# Designing a nanobody against a RelE family toxin: mutations at the interface, one variant at a time

The target is a type II toxin-antitoxin system RelE family toxin from Burkholderiales, and the sequence used may be one domain of it. Toxins of this family typically shut down translation by cutting mRNA on the ribosome.

Target sequence: MELQFDITRRFEKDMDRLSKDDQRRIAVSIDKYAAGFDVDRGDSTHHIYQPHMPPLPEGFDSSLYVLRATQQIRVILTIENDPLFDRKLVTLIRVVKHDLLDRAFNSIVESLYQQLRSGGQGNG

The binder is a nanobody of 113 residues, numbered sequentially along the chain rather than by an antibody scheme.

Starting design: EVQLVESGGGVVQPGGSLRLSCVASRIDYDIFFMAWYRQTPGNQRDWLATITLGGITSYADSVKGRFTVSRDNAKNTVYLQMNSLRPEDTALYYCRDLFSGYWGQGTLVTVSS

Computed backbone of the complex, before any changes:
Amino acid sequence: MELQFDITRRFEKDMDRLSKDDQRRIAVSIDKYAAGFDVDRGDSTHHIYQPHMPPLPEGFDSSLYVLRATQQIRVILTIENDPLFDRKLVTLIRVVKHDLLDRAFNSIVESLYQQLRSGGQGNG
Amino acid sequence: EVQLVESGGGVVQPGGSLRLSCVASRIDYDIFFMAWYRQTPGNQRDWLATITLGGITSYADSVKGRFTVSRDNAKNTVYLQMNSLRPEDTALYYCRDLFSGYWGQGTLVTVSS
């Protein structure tokens, strides 16, 4: 299974505000804990876990994870298997301080719910 | 401001080898996660290979076994070794810094009899 990365524009902006030392610590942590993470086993660890979240609409599974990159820094990401191409896709969404994690995570979840509710309607 | 600079492209016969390099324009800029892509006229850029800071590598099926991505952190440089080249490998080759989203300008590889 091959590993592919993607990033969001918000992740780019979050990273731009961090020191080079923190950027390196985040890169080391992603390499150590996220790149090899087996979503099929799904076990949370101290470093990478799925936060509790409201039930998703029928037919959707949560692919959202949180990585404890440092004591103070959290990375919000998705980790998905792509069965079409036999790849693991890691999408880096946000980098936040730990005390802002719940707000950032809930904002992502609410955006997902809004997209799912409106996803079938193209005309107003 | 950072630019990624690819080099090492050229003309080679089928079955030949080339080694591409990717380096940031600033010595103090670290390339943490990097990927190689290629593009033929009229098509989207195709992902080829990824290398992480710790050296975990991955490859597209079309190049697995023939291409090897590597890095030299002391030189802040990432490489793509291309062996057993085929005419269909003719393309413009790009590196991309996955943390910043920056692309290089590309280096042309032509595999021709």
């Amino acid at each position: 299974m091959e590993l592919q990365f993607d990033i969001t524009r918000r992740f780019e902006k979050d990273m731009d505000r961090l020191s080079k030392d923190d950027q390196r610590r985040i890169a080391v942590s992603i390499d150590k804990y996220a790149a090899g993470f087996d979503v099929d086993r799904g076990d949370s660890t101290h470093h990478i876990y799925q936060p509790h979240m409201p039930p998703l609409p029928e037919g959707f599974d949560s692919s959202l994870y949180v990585l404890r990159a440092t004591q103070q820094i959290r990375v919000i990401l998705t980790i998905e298997n792509d069965p079409l191409f036999d790849r693991k896709l890691v999408t880096l969404i946000r980098v936040v301080k730990h005390d802002l994690l719940d707000r950032a995570f809930n904002s992502i979840v609410e955006s997902l719910y809004q997209q799912l509710r409106s996803g079938g309607q193209g005309n107003g | 401001e950072v630019q990624l600079v690819e080099s090492g492209g050229g003309v080679v016969q089928p079955g030949g080898s080339l080694r591409l390099s990717c380096v940031a324009s600033r010595i103090d800029y670290d390339i943490f996660f990097m990927a190689w892509y290629r593009q033929t006229p009229g098509n989207q850029r195709d992902w080829l290979a990824t290398i992480t800071l710790g050296g975990i590598t991955s490859y597209a099926d079309s190049v697995k076994g023939r291409f090897t991505v590597s890095r030299d952190n002391a030189k802040n440089t990432v490489y793509l070794q291309m062996n057993s080249l085929r005419p269909e490998d003719t393309a413009l080759y790009y590196c991309r810094d996955l943390f910043s989203g920056y692309w290089g300008q590309g280096t042309l590889v032509t595999v021709s009899s």

The site combines the target's first strand (E2 to I7) with helical residues from R9 to M15 and from K20 to A35. It has greasy patches around F5, A27 and I30, and charges at E2, E12, R24 and D31. In the starting model, CDR1 and CDR3 covered much of the greasy surface, while CDR2 ran along D31, L3 and E2.

Everything said here about structure and binding was computed, and none of it has been measured in a laboratory. Each variant was compared with the working design, meaning the best one so far.

## 1. Y29W and T52I

Y29, in CDR1, had only marginal contact with the target's K20. T52, in CDR2, hydrogen-bonded to D31 and packed against it. The mutations enlarged the first side chain and made the second purely hydrophobic.

Predicted affinity decreased, so the working design stayed as it was. The variant had no reliable predicted pose, so its new contacts can't be read. Isoleucine has no hydroxyl to offer D31, which may have contributed, but the two mutations weren't separated.

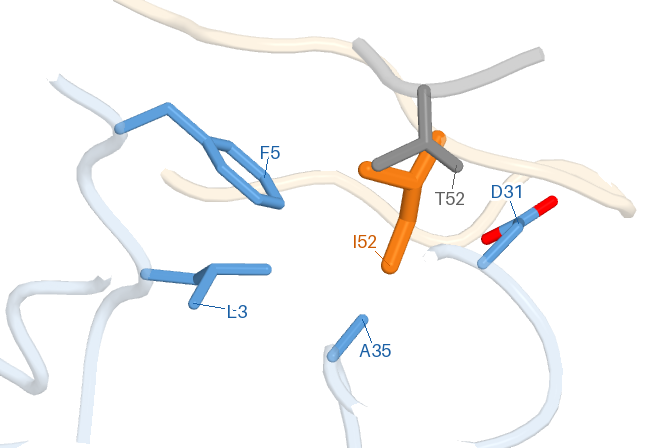
T52I laid onto the earlier design's pose, with the old side chain in gray, the new one in orange and target residues L3, F5, D31 and A35 in blue. These views use one predicted model apiece and draw its polar contacts as dashes; the text follows the consensus of the predictions, so the two can differ.

## 2. F32K and T52N

F32, in CDR1, packed on the target's Q23 and R24. T52 still had its hydrogen bond to D31. This variant put a positive charge at 32 and an amide at 52.

It ranked lower in predicted binding and was set aside. The model gave no trustworthy placement. A likely problem is that lysine brought positive charge close to R24, though T52N may share the blame.

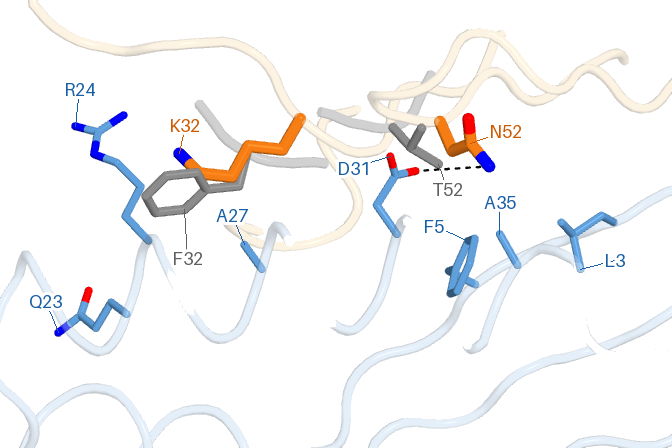
F32K and T52N, shown with target residues L3, F5, Q23, R24, A27, D31 and A35.

## 3. S58N

S58, in CDR2, packed on the target's E2 and L3, and its side chain hydrogen-bonded to the backbone of L3. Asparagine is also polar, but larger.

This single mutation was predicted to bind more weakly, and serine was kept. No dependable pose came with it. Since nothing else changed, the loss belongs to S58N; the extra bulk may not have suited a spot where serine sat close to the strand.

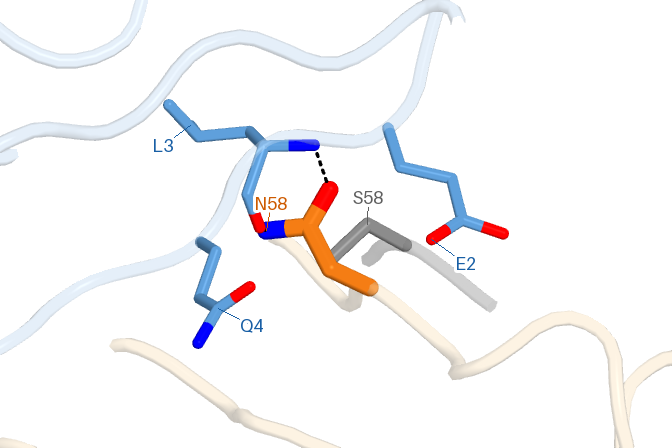
S58N beside target residues E2, L3 and Q4.

## 4. L53P and Y59K

L53, in CDR2, packed on the target's A27. Y59 reached E2 through a hydrogen bond from its own backbone, not its side chain. Here proline replaced the leucine and lysine replaced the tyrosine.

The variant was a poorer predicted binder, and neither mutation was carried forward. Its pose was too uncertain to show what replaced the old contacts. Proline restricts the backbone and may have disturbed the loop. Lysine's charge should not in itself clash with E2, so the part played by Y59K is unclear.

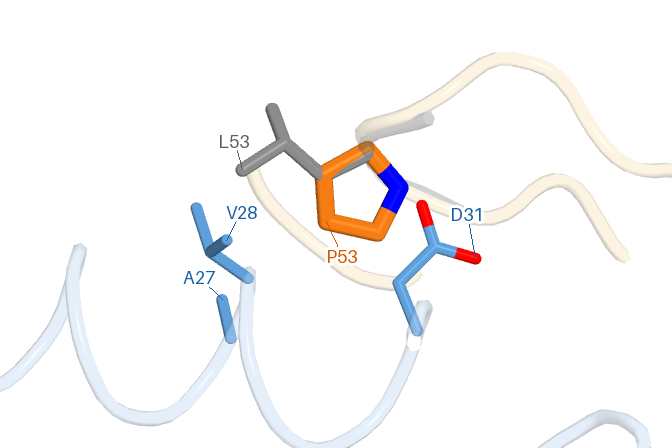
L53P laid onto the earlier design's pose, near target residues A27, V28 and D31.

## 5. T52S and G54N

Both positions served D31: T52 through its side chain, G54 through a backbone hydrogen bond. Serine keeps threonine's hydroxyl but loses its methyl group, while asparagine adds a side chain where glycine has none.

Predicted affinity fell, and the working design was unchanged. With no confident model of the complex, the fate of the D31 contacts is unknown. Added bulk at 54 could have crowded the loop, but the pair can't be untangled.

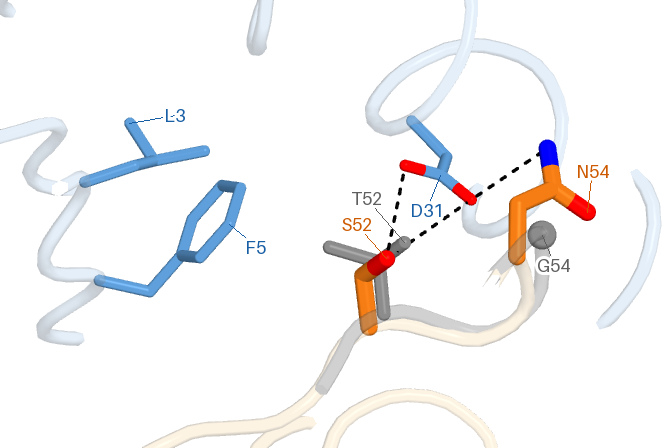
T52S and G54N, with target residues L3, F5 and D31.

## 6. I56R and G101Y

I56, in CDR2, packed on the target's D31. G101, in CDR3, only grazed I7 and E12. The mutations introduced a positive charge at 56 and a large aromatic side chain with a hydroxyl at 101.

This variant ranked higher in predicted binding and became the working design, with both mutations kept. R56 formed a salt bridge with D31 and packed on A35. Y101 packed on I7, T8, R9 and E12; its side chain hydrogen-bonded to the backbones of I7 and R9, and its own backbone to E12. Opposite charges at 56 and a larger contact surface at 101 plausibly both helped, in shares this test can't assign.

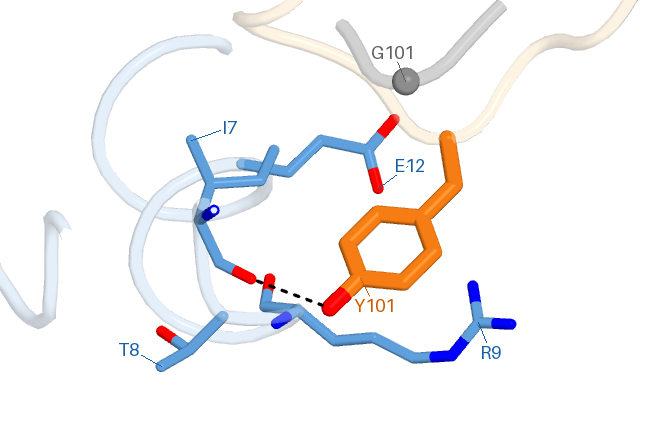
G101Y with target residues I7, T8, R9 and E12.

## 7. F32K and S58N

In the new working design, F32 packed on the target's Q23, R24 and A27, and S58 still held E2 and L3. The variant combined a lysine at 32 with an asparagine at 58.

It was predicted to bind more weakly, so both original residues stayed. The interface wasn't modelled with confidence. The result fits lysine being unwelcome beside R24 and asparagine being a poor replacement for S58, without showing how much each cost.

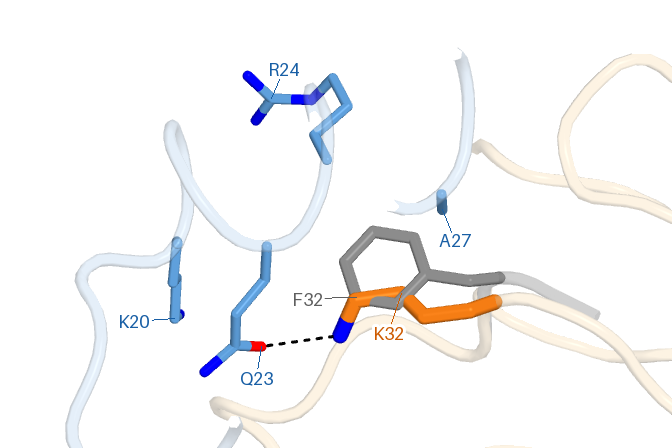
F32K with target residues K20, Q23, R24 and A27.

## 8. F33W and S58D

F33, in CDR1, packed on the target's F5, A27, I30 and D31. S58 kept its contacts with E2 and L3. Tryptophan enlarged the aromatic group, and aspartate added a negative charge.

Predicted affinity dropped sharply, and the variant was discarded. No new contacts could be assigned with confidence. The aspartate would sit near the target's negatively charged E2, a probable source of repulsion; whether the larger ring at 33 also hurt is unresolved.

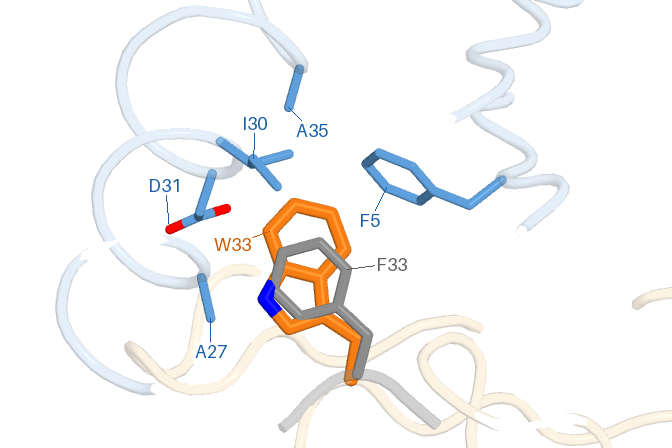
F33W near target residues F5, A27, I30, D31 and A35.

## 9. T52A and R56I

T52 and R56 both engaged D31, one by a hydrogen bond and the other by a salt bridge. R56 also packed on A35. Alanine removed the hydroxyl at 52, and isoleucine returned position 56 to its starting residue.

The variant ranked far lower in predicted binding, so T52 and R56 remained. It had no reliable pose. Neither new side chain can form a polar contact with D31, which probably explains part of the large loss.

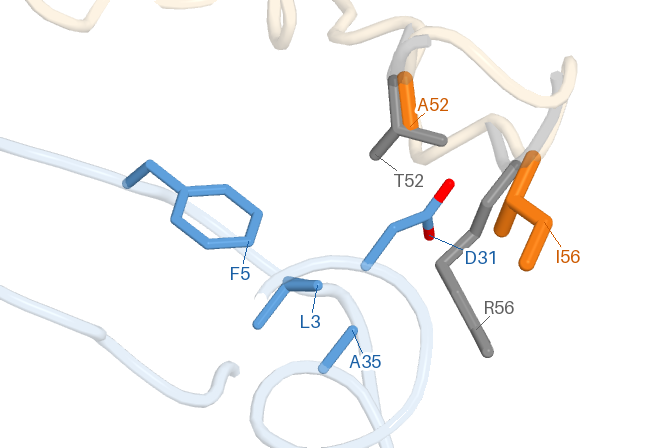
T52A and R56I laid onto the earlier design's pose, with target residues L3, F5, D31 and A35.

## 10. F32W and F99V

F32 packed on Q23, R24 and A27. F99, in CDR3, packed on F11, M15, A27 and L92, all greasy target residues. One aromatic was enlarged while the other was cut down to valine.

The result was a poorer predicted binder, and neither mutation was kept. W32 retained the old packing, added K20 and hydrogen-bonded to Q23. Contacts also appeared elsewhere: D30 with K20, Y37 with the backbone of F5, and T50 with the backbone of L3. V99, however, was left with slight contact to I7, E12 and M15. The lost packing at 99 may have outweighed those gains.

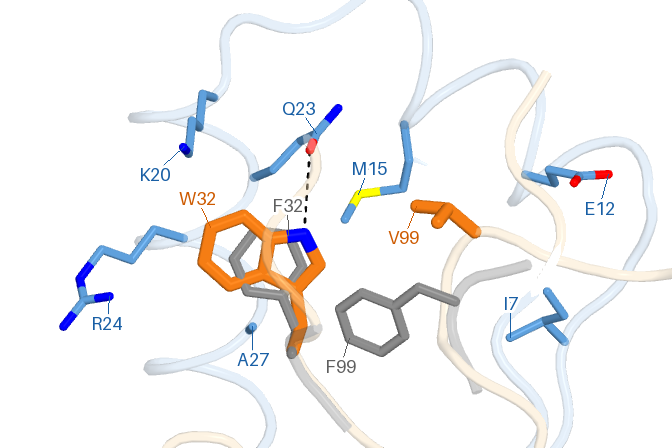
F32W and F99V, with target residues I7, E12, M15, K20, Q23, R24 and A27.

## 11. F33D and Y101Q

F33 packed on F5, A27, I30 and D31, while Y101 packed on the stretch from I7 to E12 and hydrogen-bonded within it. This variant replaced the two aromatics with an acid and an amide.

Predicted affinity fell by a large margin, and the working design stood. The pose was unreliable. Aspartate would place a charge among greasy residues and near the target's own D31, a likely penalty, while glutamine gave up the aromatic ring at 101.

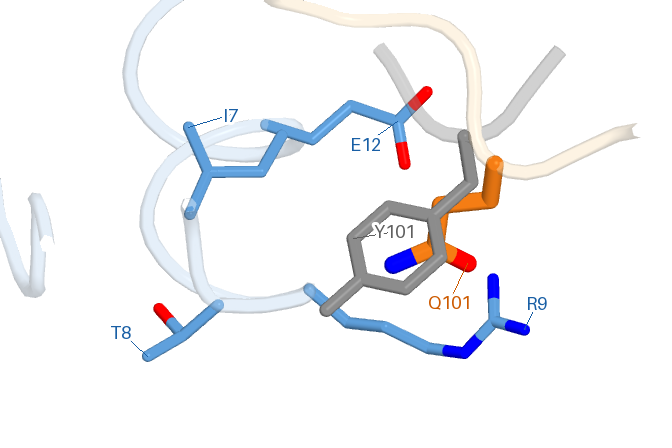
Y101Q laid onto the earlier design's pose, beside target residues I7, T8, R9 and E12.

## 12. Y101S

This mutation tested position 101 alone. Serine keeps a hydroxyl but loses the ring that packed on I7, T8, R9 and E12.

The variant was predicted to bind much more weakly, and Y101 was retained. Its complex couldn't be placed confidently. The loss is attributable to this one mutation, and suggests that a small polar group can't stand in for the tyrosine's reach and packing.

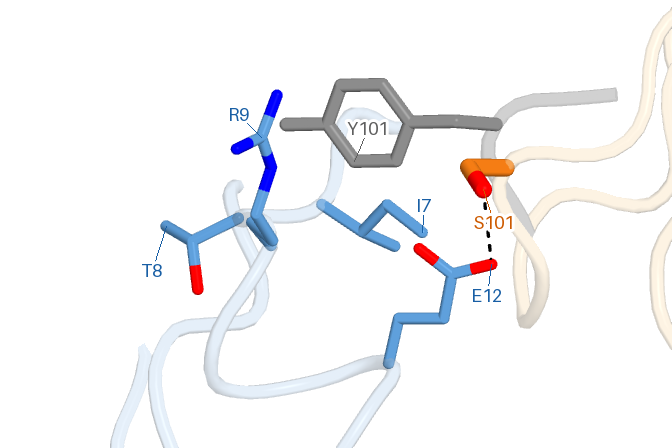
Y101S with target residues I7, T8, R9 and E12.

## 13. T52S and S58N

T52 held D31, and S58 held E2 and L3. Here serine took the first position and asparagine the second.

Predicted binding was far poorer, so neither mutation was adopted. No settled pose was available. Asparagine at 58 is a reasonable suspect, given its result alone, and the methyl group lost at 52 may have added to the damage.

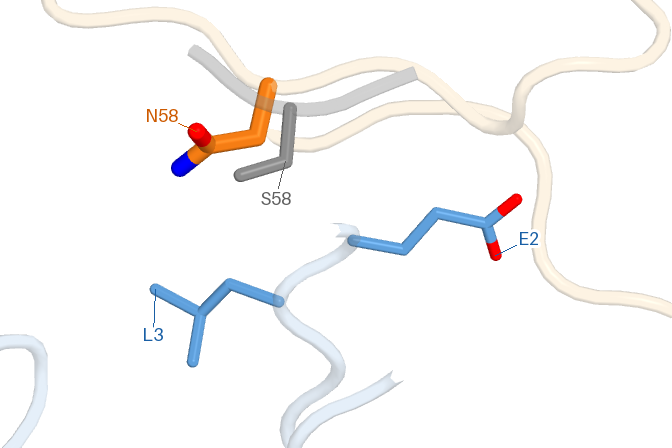
S58N with target residues E2 and L3.

## 14. F32L and L53I

F32 packed on Q23, R24 and A27. L53 made only slight contact with R24, A27, V28 and D31. Both mutations stayed hydrophobic: leucine replaced an aromatic ring, and isoleucine rearranged the same number of carbons.

Predicted affinity increased, and both mutations entered the working design. L32 packed on Q23 and A27, while I53 packed on A27 and V28. Firmer hydrophobic contact from position 53 may have helped, but the mutations were not tested apart.

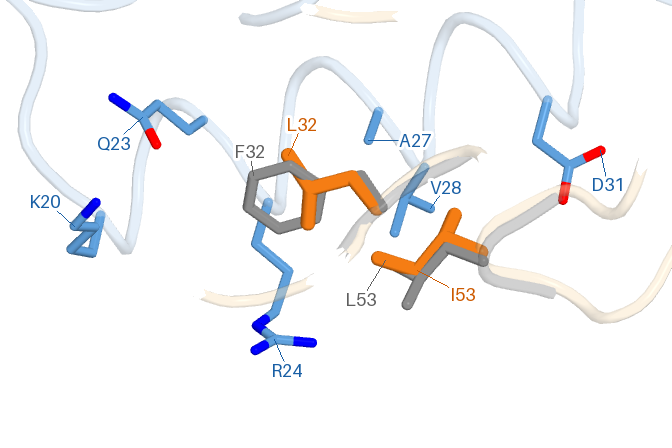
F32L and L53I, with target residues K20, Q23, R24, A27, V28 and D31.

## 15. R56F and Y101G

R56 had a salt bridge with D31, a side-chain hydrogen bond to that residue's backbone, and packing on A35. Y101 remained packed on I7, R9 and E12. Phenylalanine removed the charge at 56, and glycine removed the side chain at 101.

The variant ranked far lower in predicted binding and was dropped. F56 packed on L3 and A35 but had no polar link to D31; G101 merely brushed I7 and E12. Losing both sets of contacts fits the size of the fall.

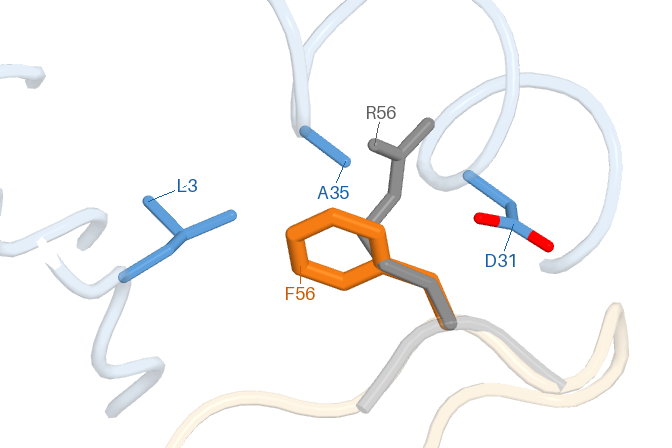
R56F near target residues L3, D31 and A35.

## 16. Y59N and R96N

Y59 made its backbone hydrogen bond to E2, and R96, in CDR3, formed a salt bridge with D6. Asparagine replaced both.

The outcome was lower predicted affinity, so Y59 and R96 stayed. N59 preserved the backbone hydrogen bond, whereas N96 had no steady contact with the target. The lost charge pair with D6 is the more visible explanation, although Y59N can't be cleared.

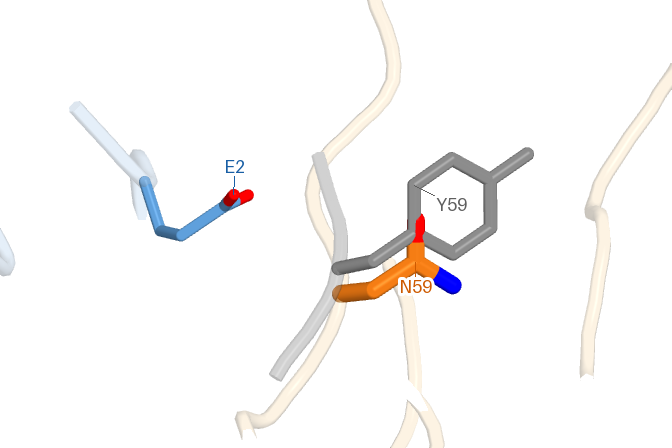
Y59N beside target residue E2.

## 17. L98I

L98, in CDR3, packed on the target's F5. Isoleucine is equally hydrophobic but branches nearer the backbone.

This single mutation was predicted to bind more tightly and was carried forward. I98 still packed on F5. Elsewhere, W47 packed on R87, T50 packed on F5 and S100 hydrogen-bonded to E12, while F99 lost its packing on I30. Those gains may account for the improvement, but why this swap produced them is not evident from the contacts.

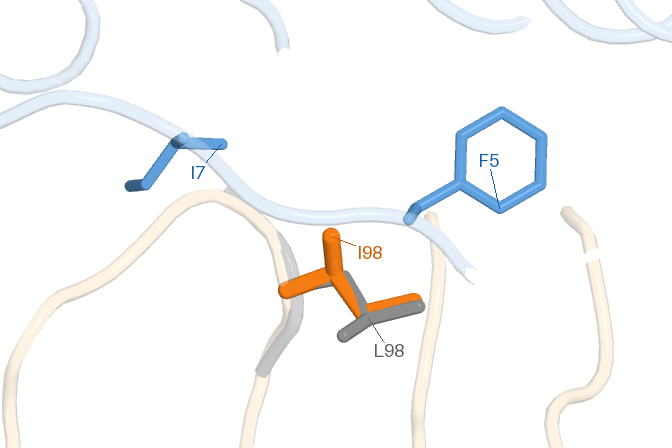
L98I with target residues F5 and I7.

## The final design

The overall best was this last working design, carrying F32L, L53I, I56R, L98I and G101Y. It ranked far higher than the start in predicted binding, with a confidently modelled interface.

Final sequence: EVQLVESGGGVVQPGGSLRLSCVASRIDYDILFMAWYRQTPGNQRDWLATITIGGRTSYADSVKGRFTVSRDNAKNTVYLQMNSLRPEDTALYYCRDIFSYYWGQGTLVTVSS

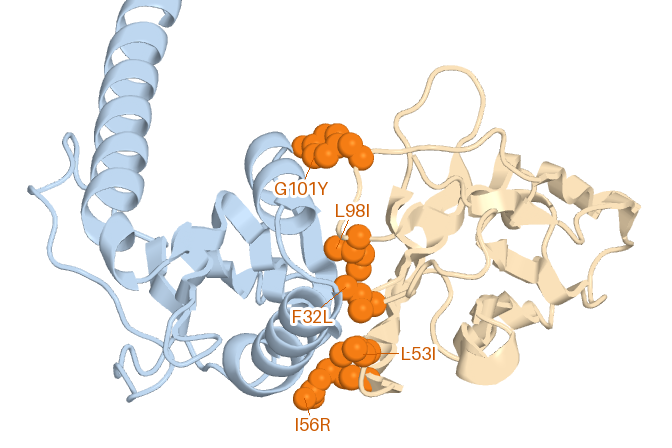
The whole final complex, with the target in pale blue, the binder in pale orange and the side chains that differ from the start as orange spheres.

## What this target wants from a binder

The predictions favor a polar CDR2 facing D31 and the first strand. Position 56 favors arginine, which can pair with D31; both hydrophobic replacements did badly, though always beside another mutation. T52 is best left alone: isoleucine, asparagine, serine and alanine all came with losses, but never by themselves. S58 has firmer support, since asparagine alone lowered the prediction. A small hydroxyl seems to suit that spot, and a negative charge near E2 is best avoided.

At 101, the predictions favor tyrosine, with its ring and its polar contacts along I7 to E12. Serine alone was much worse, and glutamine and glycine fared badly in combinations.

The greasy patches call for hydrophobic side chains: phenylalanine at 33 and 99, and isoleucine at 98, the last supported by a mutation tested alone. Leucine at 32 and isoleucine at 53 improved the prediction together, so their separate worth is unknown. Lysine at 32, near R24, is a poor bet, and so is an acid at 33, near D31. Keeping R96 opposite D6 also looks sensible, though its contribution was never isolated.

The wider lesson is to match charge with opposite charge, keep greasy contacts greasy, and test mutations singly when the cause matters.